Mutating a nanobody against a Bursaphelenchus glutaredoxin domain protein

The site on this glutaredoxin domain-containing protein from Bursaphelenchus is largely polar. Acidic side chains, amides and exposed backbone are spread over helices, short strands and a connecting loop. Water already serves such groups well, so a binder that covers them has to replace the hydrogen bonds it takes away and provide partners for the charges it buries.

The target sequence is: MKILFFLAVYSFVGLGLCEDPLIVTTTPVDVEVREEIGKDLDKILTSHKAVLFSKTYCPFSKALKGILGSYKIDDLHIEEVNLRGDMKKVQDELQTHSHIHTVPQFYLNGEFVGNYDKVHKLERDGKLRQILEDAGVVPKH

The starting nanobody is: DVQLQESGGGLVQAGGSLRLSCAASGSVETYESVGWWRQAPGKEREFVARIRFLQNKYLADSVKGRFTISIDSAENTLALQMNRLKPEDTAVYYCFALSDRQYWGQGTQVTVSS

Folding the sequences together gives this model.
Amino acid sequence: MKILFFLAVYSFVGLGLCEDPLIVTTTPVDVEVREEIGKDLDKILTSHKAVLFSKTYCPFSKALKGILGSYKIDDLHIEEVNLRGDMKKVQDELQTHSHIHTVPQFYLNGEFVGNYDKVHKLERDGKLRQILEDAGVVPKH
Amino acid sequence: DVQLQESGGGLVQAGGSLRLSCAASGSVETYESVGWWRQAPGKEREFVARIRFLQNKYLADSVKGRFTISIDSAENTLALQMNRLKPEDTAVYYCFALSDRQYWGQGTQVTVSS
């Protein structure tokens, strides 16, 4: 008889930094609230010039905030998805926009720009300022 | 580089209609996203409507059922049909395109009188 011991071996490499711990939320949202998430996200994305979806404890989210913080971005909204009661559904809906389930995700004028790796590459390549200028969120040079 | 030029703005009475057009210097069919934003005096820029990948349309709640966004491939233009206009629709309307970068038109004034 094989023991439950096998299941513990998979769990621990590399994911806890930007994924939630296995915490069951104590306030399940009702079905109507879950079905409204798509509308809520589209409203957030189109109500601000710049939007960052983030988790407060995620090192990549913190690093992306650092990159963006080196600019004076007009109308940057940060949505901390781990502070919402519907976080999993929010990330599922974000995946329909970007094809990425994880945070961080950066958007300009409602359009997906990139995750940490993409935005970091844009900054390293000297391209991020022009992208922000084109979006109208930093002054043009 | 993409150049965008809006036309079709003007003065219209409440309940009336206008059709905005946006001519693009590149092929509009190659853009990832095209759309319309507006800015009323003293307010922030506001989303109106977009098309992604030529077919995924999204409109702001304030204009759903009244405005229609479309692409005319033959004329290489983005259009915004605005029906049942209200005074709160008064704004400068900007054409937007995403290709390699985000591009904006110069804007066209729409004024809706009561």

Residues are numbered sequentially along each chain, without an antibody numbering scheme. All structures and effects on binding here come from a structure prediction model, so they are plausible estimates and have not been measured.

In the starting model, the nanobody gathers around target residues Leu108 to Glu111. Binder Ser33, Arg52, Phe96 and Leu98 meet target Glu111, while binder Trp37, Arg45, Phe96, Gln102 and Trp104 meet target Asn109. Farther out, binder Glu44, Arg50 and Arg101 form salt bridges with target Lys49, Asp42 and Asp134, respectively. In each round, a script makes a mutation in the reference, meaning the best design so far.

Round 1 makes p.Ser33Gly in CDR1, where the serine hydrogen bonds to target Glu111. The variant scores far below the starting design, which remains the reference. The model cannot place this binder with confidence, so there are no new contacts to read. Glycine has no hydroxyl to offer the carboxylate and also loosens the backbone, and either could contribute.

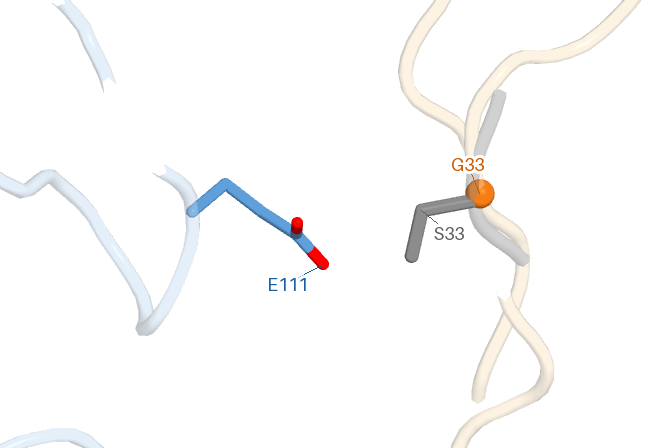
Binder p.Ser33Gly is laid onto the earlier design's pose beside target Glu111, with the old side chain in gray, the new residue in orange and the target in blue. These views use one predicted model apiece and draw its polar contacts as dashes; the text follows the consensus of the predictions, so the two can differ.

Round 2 introduces p.Leu98Arg in CDR3, replacing a leucine that rests against target Glu111. The mutation is predicted to improve binding and is carried forward. Arginine keeps that packing and adds a hydrogen bond to the backbone of target Phe112. Elsewhere, binder Gln102 now lies against target Leu108, and binder Glu32 is no longer close to the like charge of Glu111. A side chain that can donate a hydrogen bond probably suits this acidic stretch of strand better than a pure hydrocarbon does.

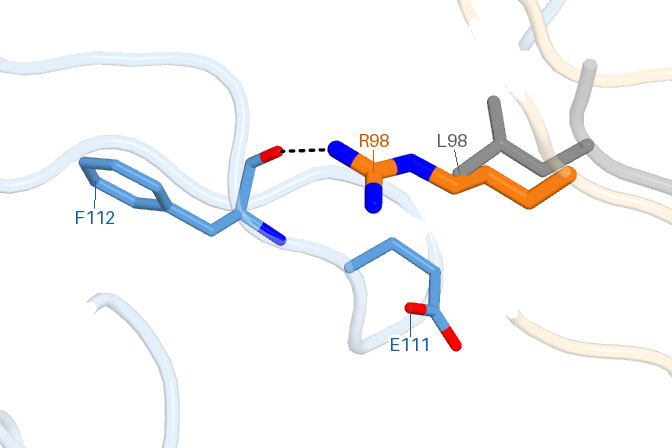
Binder p.Leu98Arg is shown with target Glu111 and Phe112.

Round 3 applies p.Arg98His to that arginine, which touches target Glu111 and bonds to the Phe112 backbone. The variant ranks much higher and becomes the reference. Histidine makes the same kinds of contact, and binder Ser33 now packs against Glu111 as well. Binder Glu44 is no longer near the like charge of target Asp74, while binder Arg45 gives up its hydrogen bonds to target Asn109 and the Ala135 backbone. A compact ring may supply the backbone bond with less crowding and less flexibility to restrain, though the contacts alone do not explain the size of the gain.

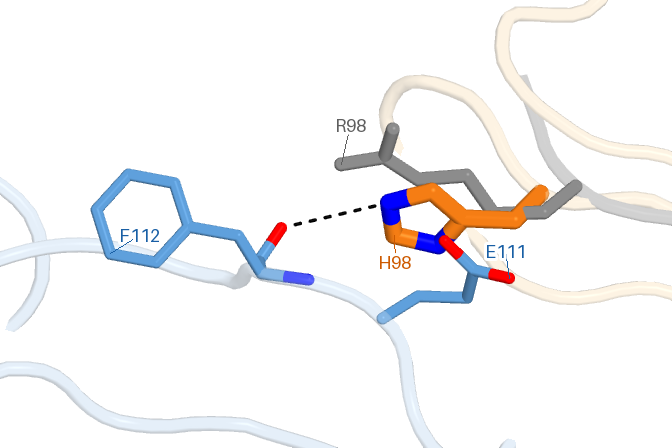
Target Glu111 and Phe112 appear beside binder p.Arg98His.

Round 4 tests p.Phe96Leu in CDR3, where the aromatic ring lies across target Asn109 and Glu111. This is computed to be strongly unfavorable, and the His98 design stays the reference. Leucine only grazes Asn109, and binder Ser33 loses its packing against Glu111. Hydrophobic character alone seems insufficient here, and the broad, flat ring is probably what allows the position to span both target residues.

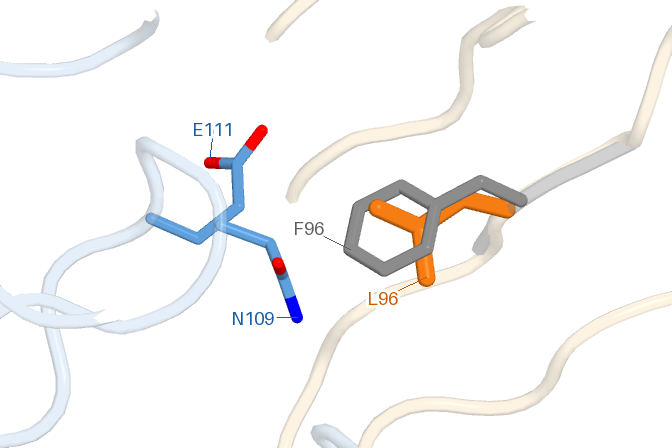
Binder p.Phe96Leu is shown with target Asn109 and Glu111.

Round 5 makes p.Arg52Lys in CDR2. In the reference, this arginine forms a salt bridge with target Glu111 and hydrogen bonds to target His97 and the Gly110 backbone. The variant ranks lower and is set aside. Lysine retains only the salt bridge. Binder Arg50 switches from target Asp42 to Glu111 and the Gly110 backbone, and binder Tyr58 also loses touch with Asp42. Charge thus appears to do only part of the job, since a lysine amine cannot spread hydrogen bonds as widely as a guanidinium group.

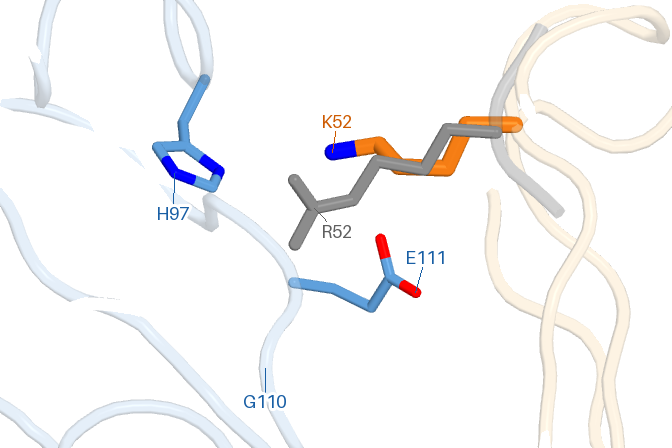
Binder p.Arg52Lys is drawn with target His97, Gly110 and Glu111.

In round 6, p.Phe96Ile puts a beta-branched side chain in place of the ring that covers target Asn109 and Glu111. It scores far below the reference, so phenylalanine stays. No reliable pose emerges, but the result agrees with the leucine variant in suggesting that a smaller aliphatic group cannot fill the ring's place.

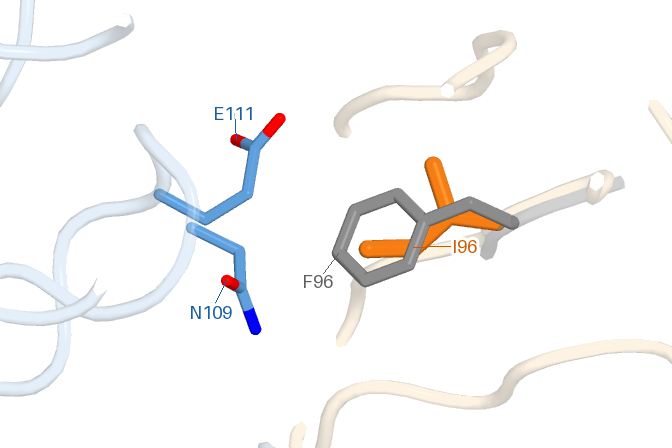
Target Asn109 and Glu111 appear beside binder p.Phe96Ile.

Round 7 introduces p.Asp100Gln at a CDR3 aspartate that only brushes target Ile131. The mutation is predicted to be harmless but of no clear benefit, and the reference is unchanged. Glutamine makes the same glancing contact, which suggests that neither the negative charge nor the exact length of this side chain matters much.

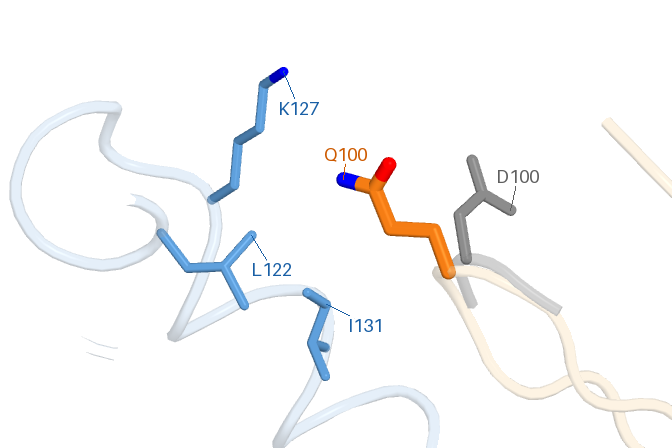
Binder p.Asp100Gln is shown with target Leu122, Lys127 and Ile131.

Round 8 tries p.Asp100Pro at the same aspartate on the edge of target Ile131. This is predicted to impair binding and is not kept. Proline touches Ile131 just as lightly, so the contacts do not explain the drop. Its ring restricts the backbone and removes an amide hydrogen, which may disturb the shape of CDR3.

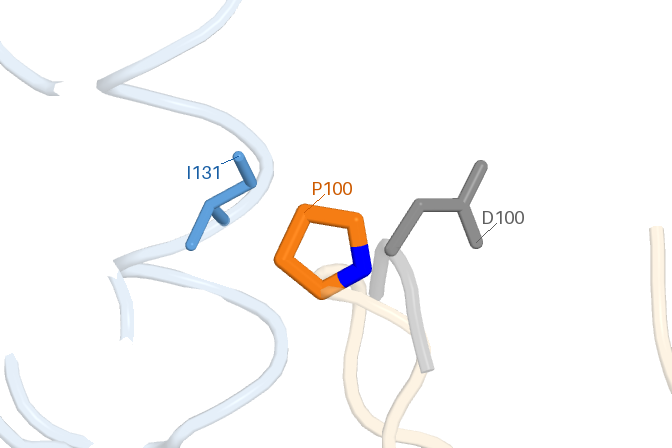
Binder p.Asp100Pro is drawn beside target Ile131.

Round 9 makes p.Arg101Leu in CDR3, where the arginine lies along target Gln130 and forms a salt bridge with Asp134 on the same helix. The variant ranks much lower and is dropped. Leucine loses those contacts and settles against target Ile131. The new hydrophobic contact is apparently a poor trade for a long side chain that reaches the helix's carboxylate.

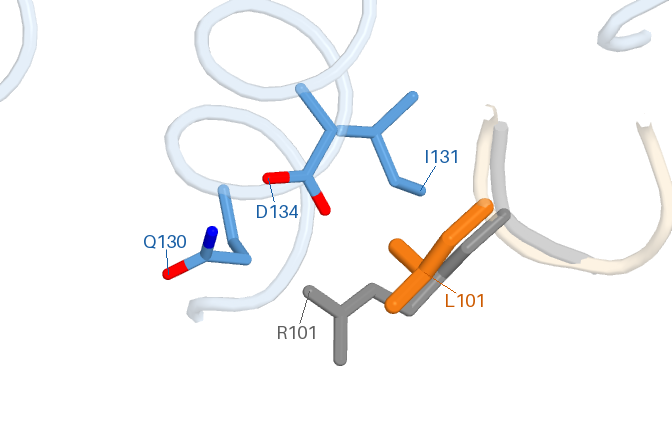
Binder p.Arg101Leu is shown with target Gln130, Ile131 and Asp134.

Round 10 tests p.Gln102Tyr. This CDR3 glutamine packs against target Leu108 and hydrogen bonds both to its backbone and to target Asn109. The mutation is predicted to be very harmful, and glutamine is retained. The model finds no dependable arrangement for the complex. A slim amide can both donate and accept hydrogen bonds, and a bulky phenol probably cannot present its hydroxyl in the same place.

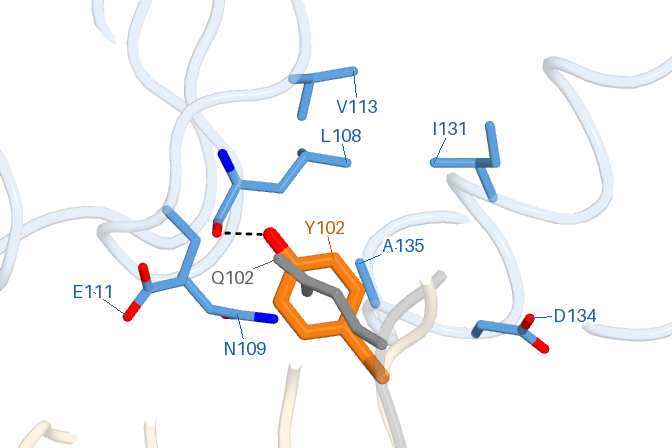
Binder p.Gln102Tyr is drawn among target residues including Leu108, Asn109, Glu111 and Asp134.

In round 11, p.Ser33Leu replaces the serine that hydrogen bonds to target Glu111 and sits snugly against it. The variant scores far below the reference and is discarded. Its placement on the target is uncertain. Leucine would bring nonpolar bulk up to a carboxylate while removing the hydroxyl. Taken with glycine, this suggests that the position needs a hydrogen bond donor as well as small size.

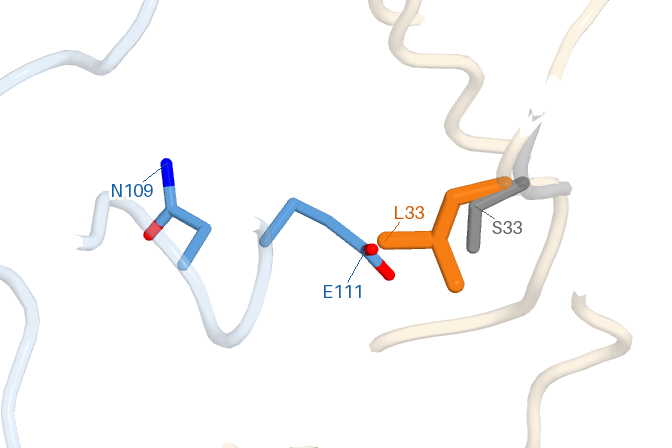
Binder p.Ser33Leu is laid onto the earlier design's pose, with target Asn109 and Glu111.

Round 12 introduces p.Asp100Asn, turning the aspartate that grazes target Ile131 into its neutral amide. It ranks about level with the reference, which keeps aspartate. Asparagine has the same marginal contact. As with glutamine, the likely reading is that the charge at this position contributes little to the interface.

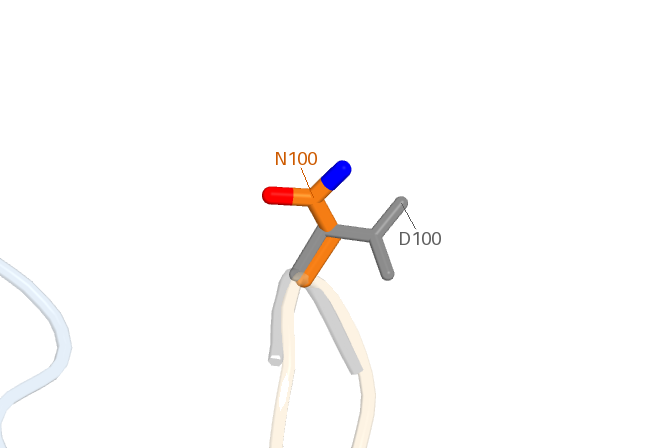
Binder p.Asp100Asn is shown alone, with no target residue near enough to draw.

Round 13 makes p.Arg52Ser, shortening the residue that reaches target His97, Gly110 and Glu111. The change is computed to be highly unfavorable and is not adopted. Serine makes no lasting contact with the target. Binder Ser33 also loses its packing against Glu111, and binder Arg50 its salt bridge with target Asp42. Serine lacks both the reach and the charge that lysine preserves, which probably accounts for the heavier penalty.

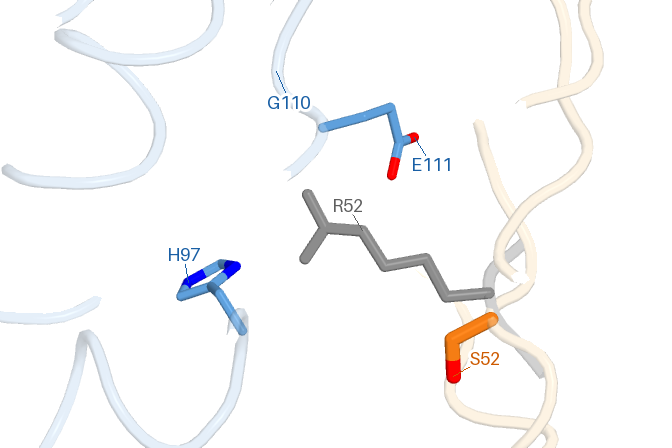
Binder p.Arg52Ser is shown with target His97, Gly110 and Glu111.

Round 14 applies p.Arg52Thr to the same arginine, with its bonds to target His97, Gly110 and Glu111. The variant ranks far lower, so arginine stays. No pose is firm enough to interpret. Threonine is short and neutral like serine, and presumably cannot cross the gap to the target either.

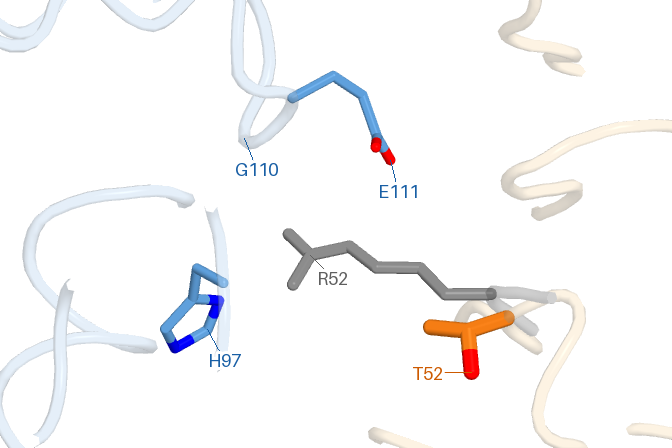
Target His97, Gly110 and Glu111 appear beside binder p.Arg52Thr.

Round 15 tests p.Arg50Asn in CDR2, where the arginine forms a salt bridge with target Asp42. This is predicted to impair binding severely, and the reference stands. Asparagine hydrogen bonds to target Glu111 instead, and binder Arg101 no longer packs against target Gln130. Glu111 already has partners, so another bond there probably cannot make up for losing the charge pair with the Asp42 helix.

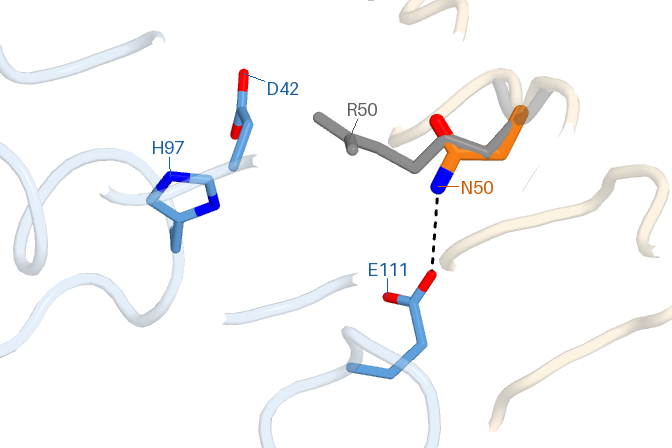
Binder p.Arg50Asn is drawn with target Asp42, His97 and Glu111.

In round 16, p.Ser33Pro replaces the CDR1 serine that touches and hydrogen bonds to target Glu111. The variant scores far below the reference and is not kept. The model does not settle on a trustworthy pose. Proline may distort the loop, but it also lacks the hydroxyl, as do glycine and leucine, and that shared loss is the simplest explanation.

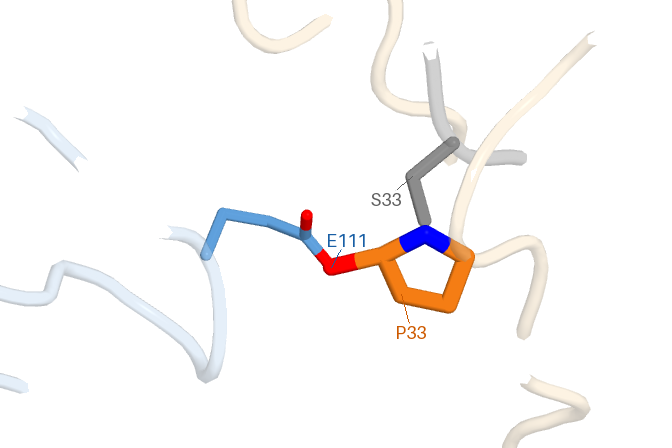
Binder p.Ser33Pro is shown beside target Glu111.

Round 17 makes p.His98Asp, where the histidine rests against target Glu111 and bonds to the Phe112 backbone. The mutation is predicted to be strongly harmful, and histidine is retained. The complex is too uncertain to yield contacts. Aspartate would set a negative charge next to Glu111, and its ionized side chain cannot donate a hydrogen bond, so repulsion and the lost bond are both likely causes.

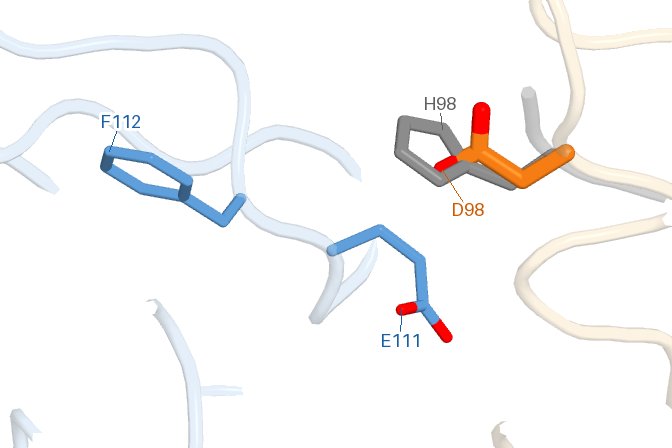
Binder p.His98Asp is laid onto the earlier design's pose, with target Glu111 and Phe112.

The best design overall is the one from round 3. It differs from the start only by p.Leu98His, reached by way of arginine, yet it ranks far higher and its interface is predicted with confidence.

Its sequence is: DVQLQESGGGLVQAGGSLRLSCAASGSVETYESVGWWRQAPGKEREFVARIRFLQNKYLADSVKGRFTISIDSAENTLALQMNRLKPEDTAVYYCFAHSDRQYWGQGTQVTVSS

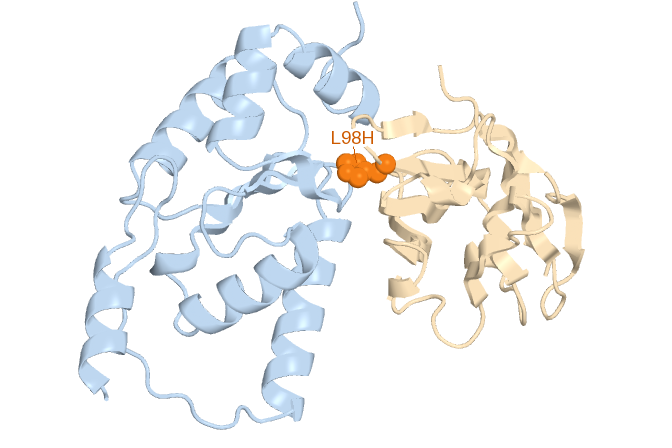
The whole final complex is shown with the target in pale blue, the binder in pale orange and the side chain introduced by p.Leu98His as orange spheres.

The predictions favor a binder that surrounds target Glu111 with well-placed hydrogen bond donors and positive charge. That means a small hydroxyl at binder position 33, an arginine at 52 that also reaches target His97 and the Gly110 backbone, and a residue at 98 that bonds to the target Phe112 backbone, with histidine the best of those tried. Around target Asn109, they favor the aromatic ring of binder Phe96 and the amide of binder Gln102. On the flanking helices, they favor binder Arg50 and Arg101 paired with target Asp42 and Asp134.

Binder Trp37 and Trp104 also cover target Asn109, while binder Glu44, Phe47 and Tyr58 meet target Lys49, Thr46 and Asp42, respectively, but no mutation tests their importance. Binder position 100 accepts neutral amides and looks like the freest of the sites examined, although proline is disfavored there. On the binder, the predictions argue against an acid at 98, losing the hydroxyl at 33, a smaller aliphatic group at 96, a bulky ring at 102, and shortening or neutralizing the arginines at 50, 52 and 101.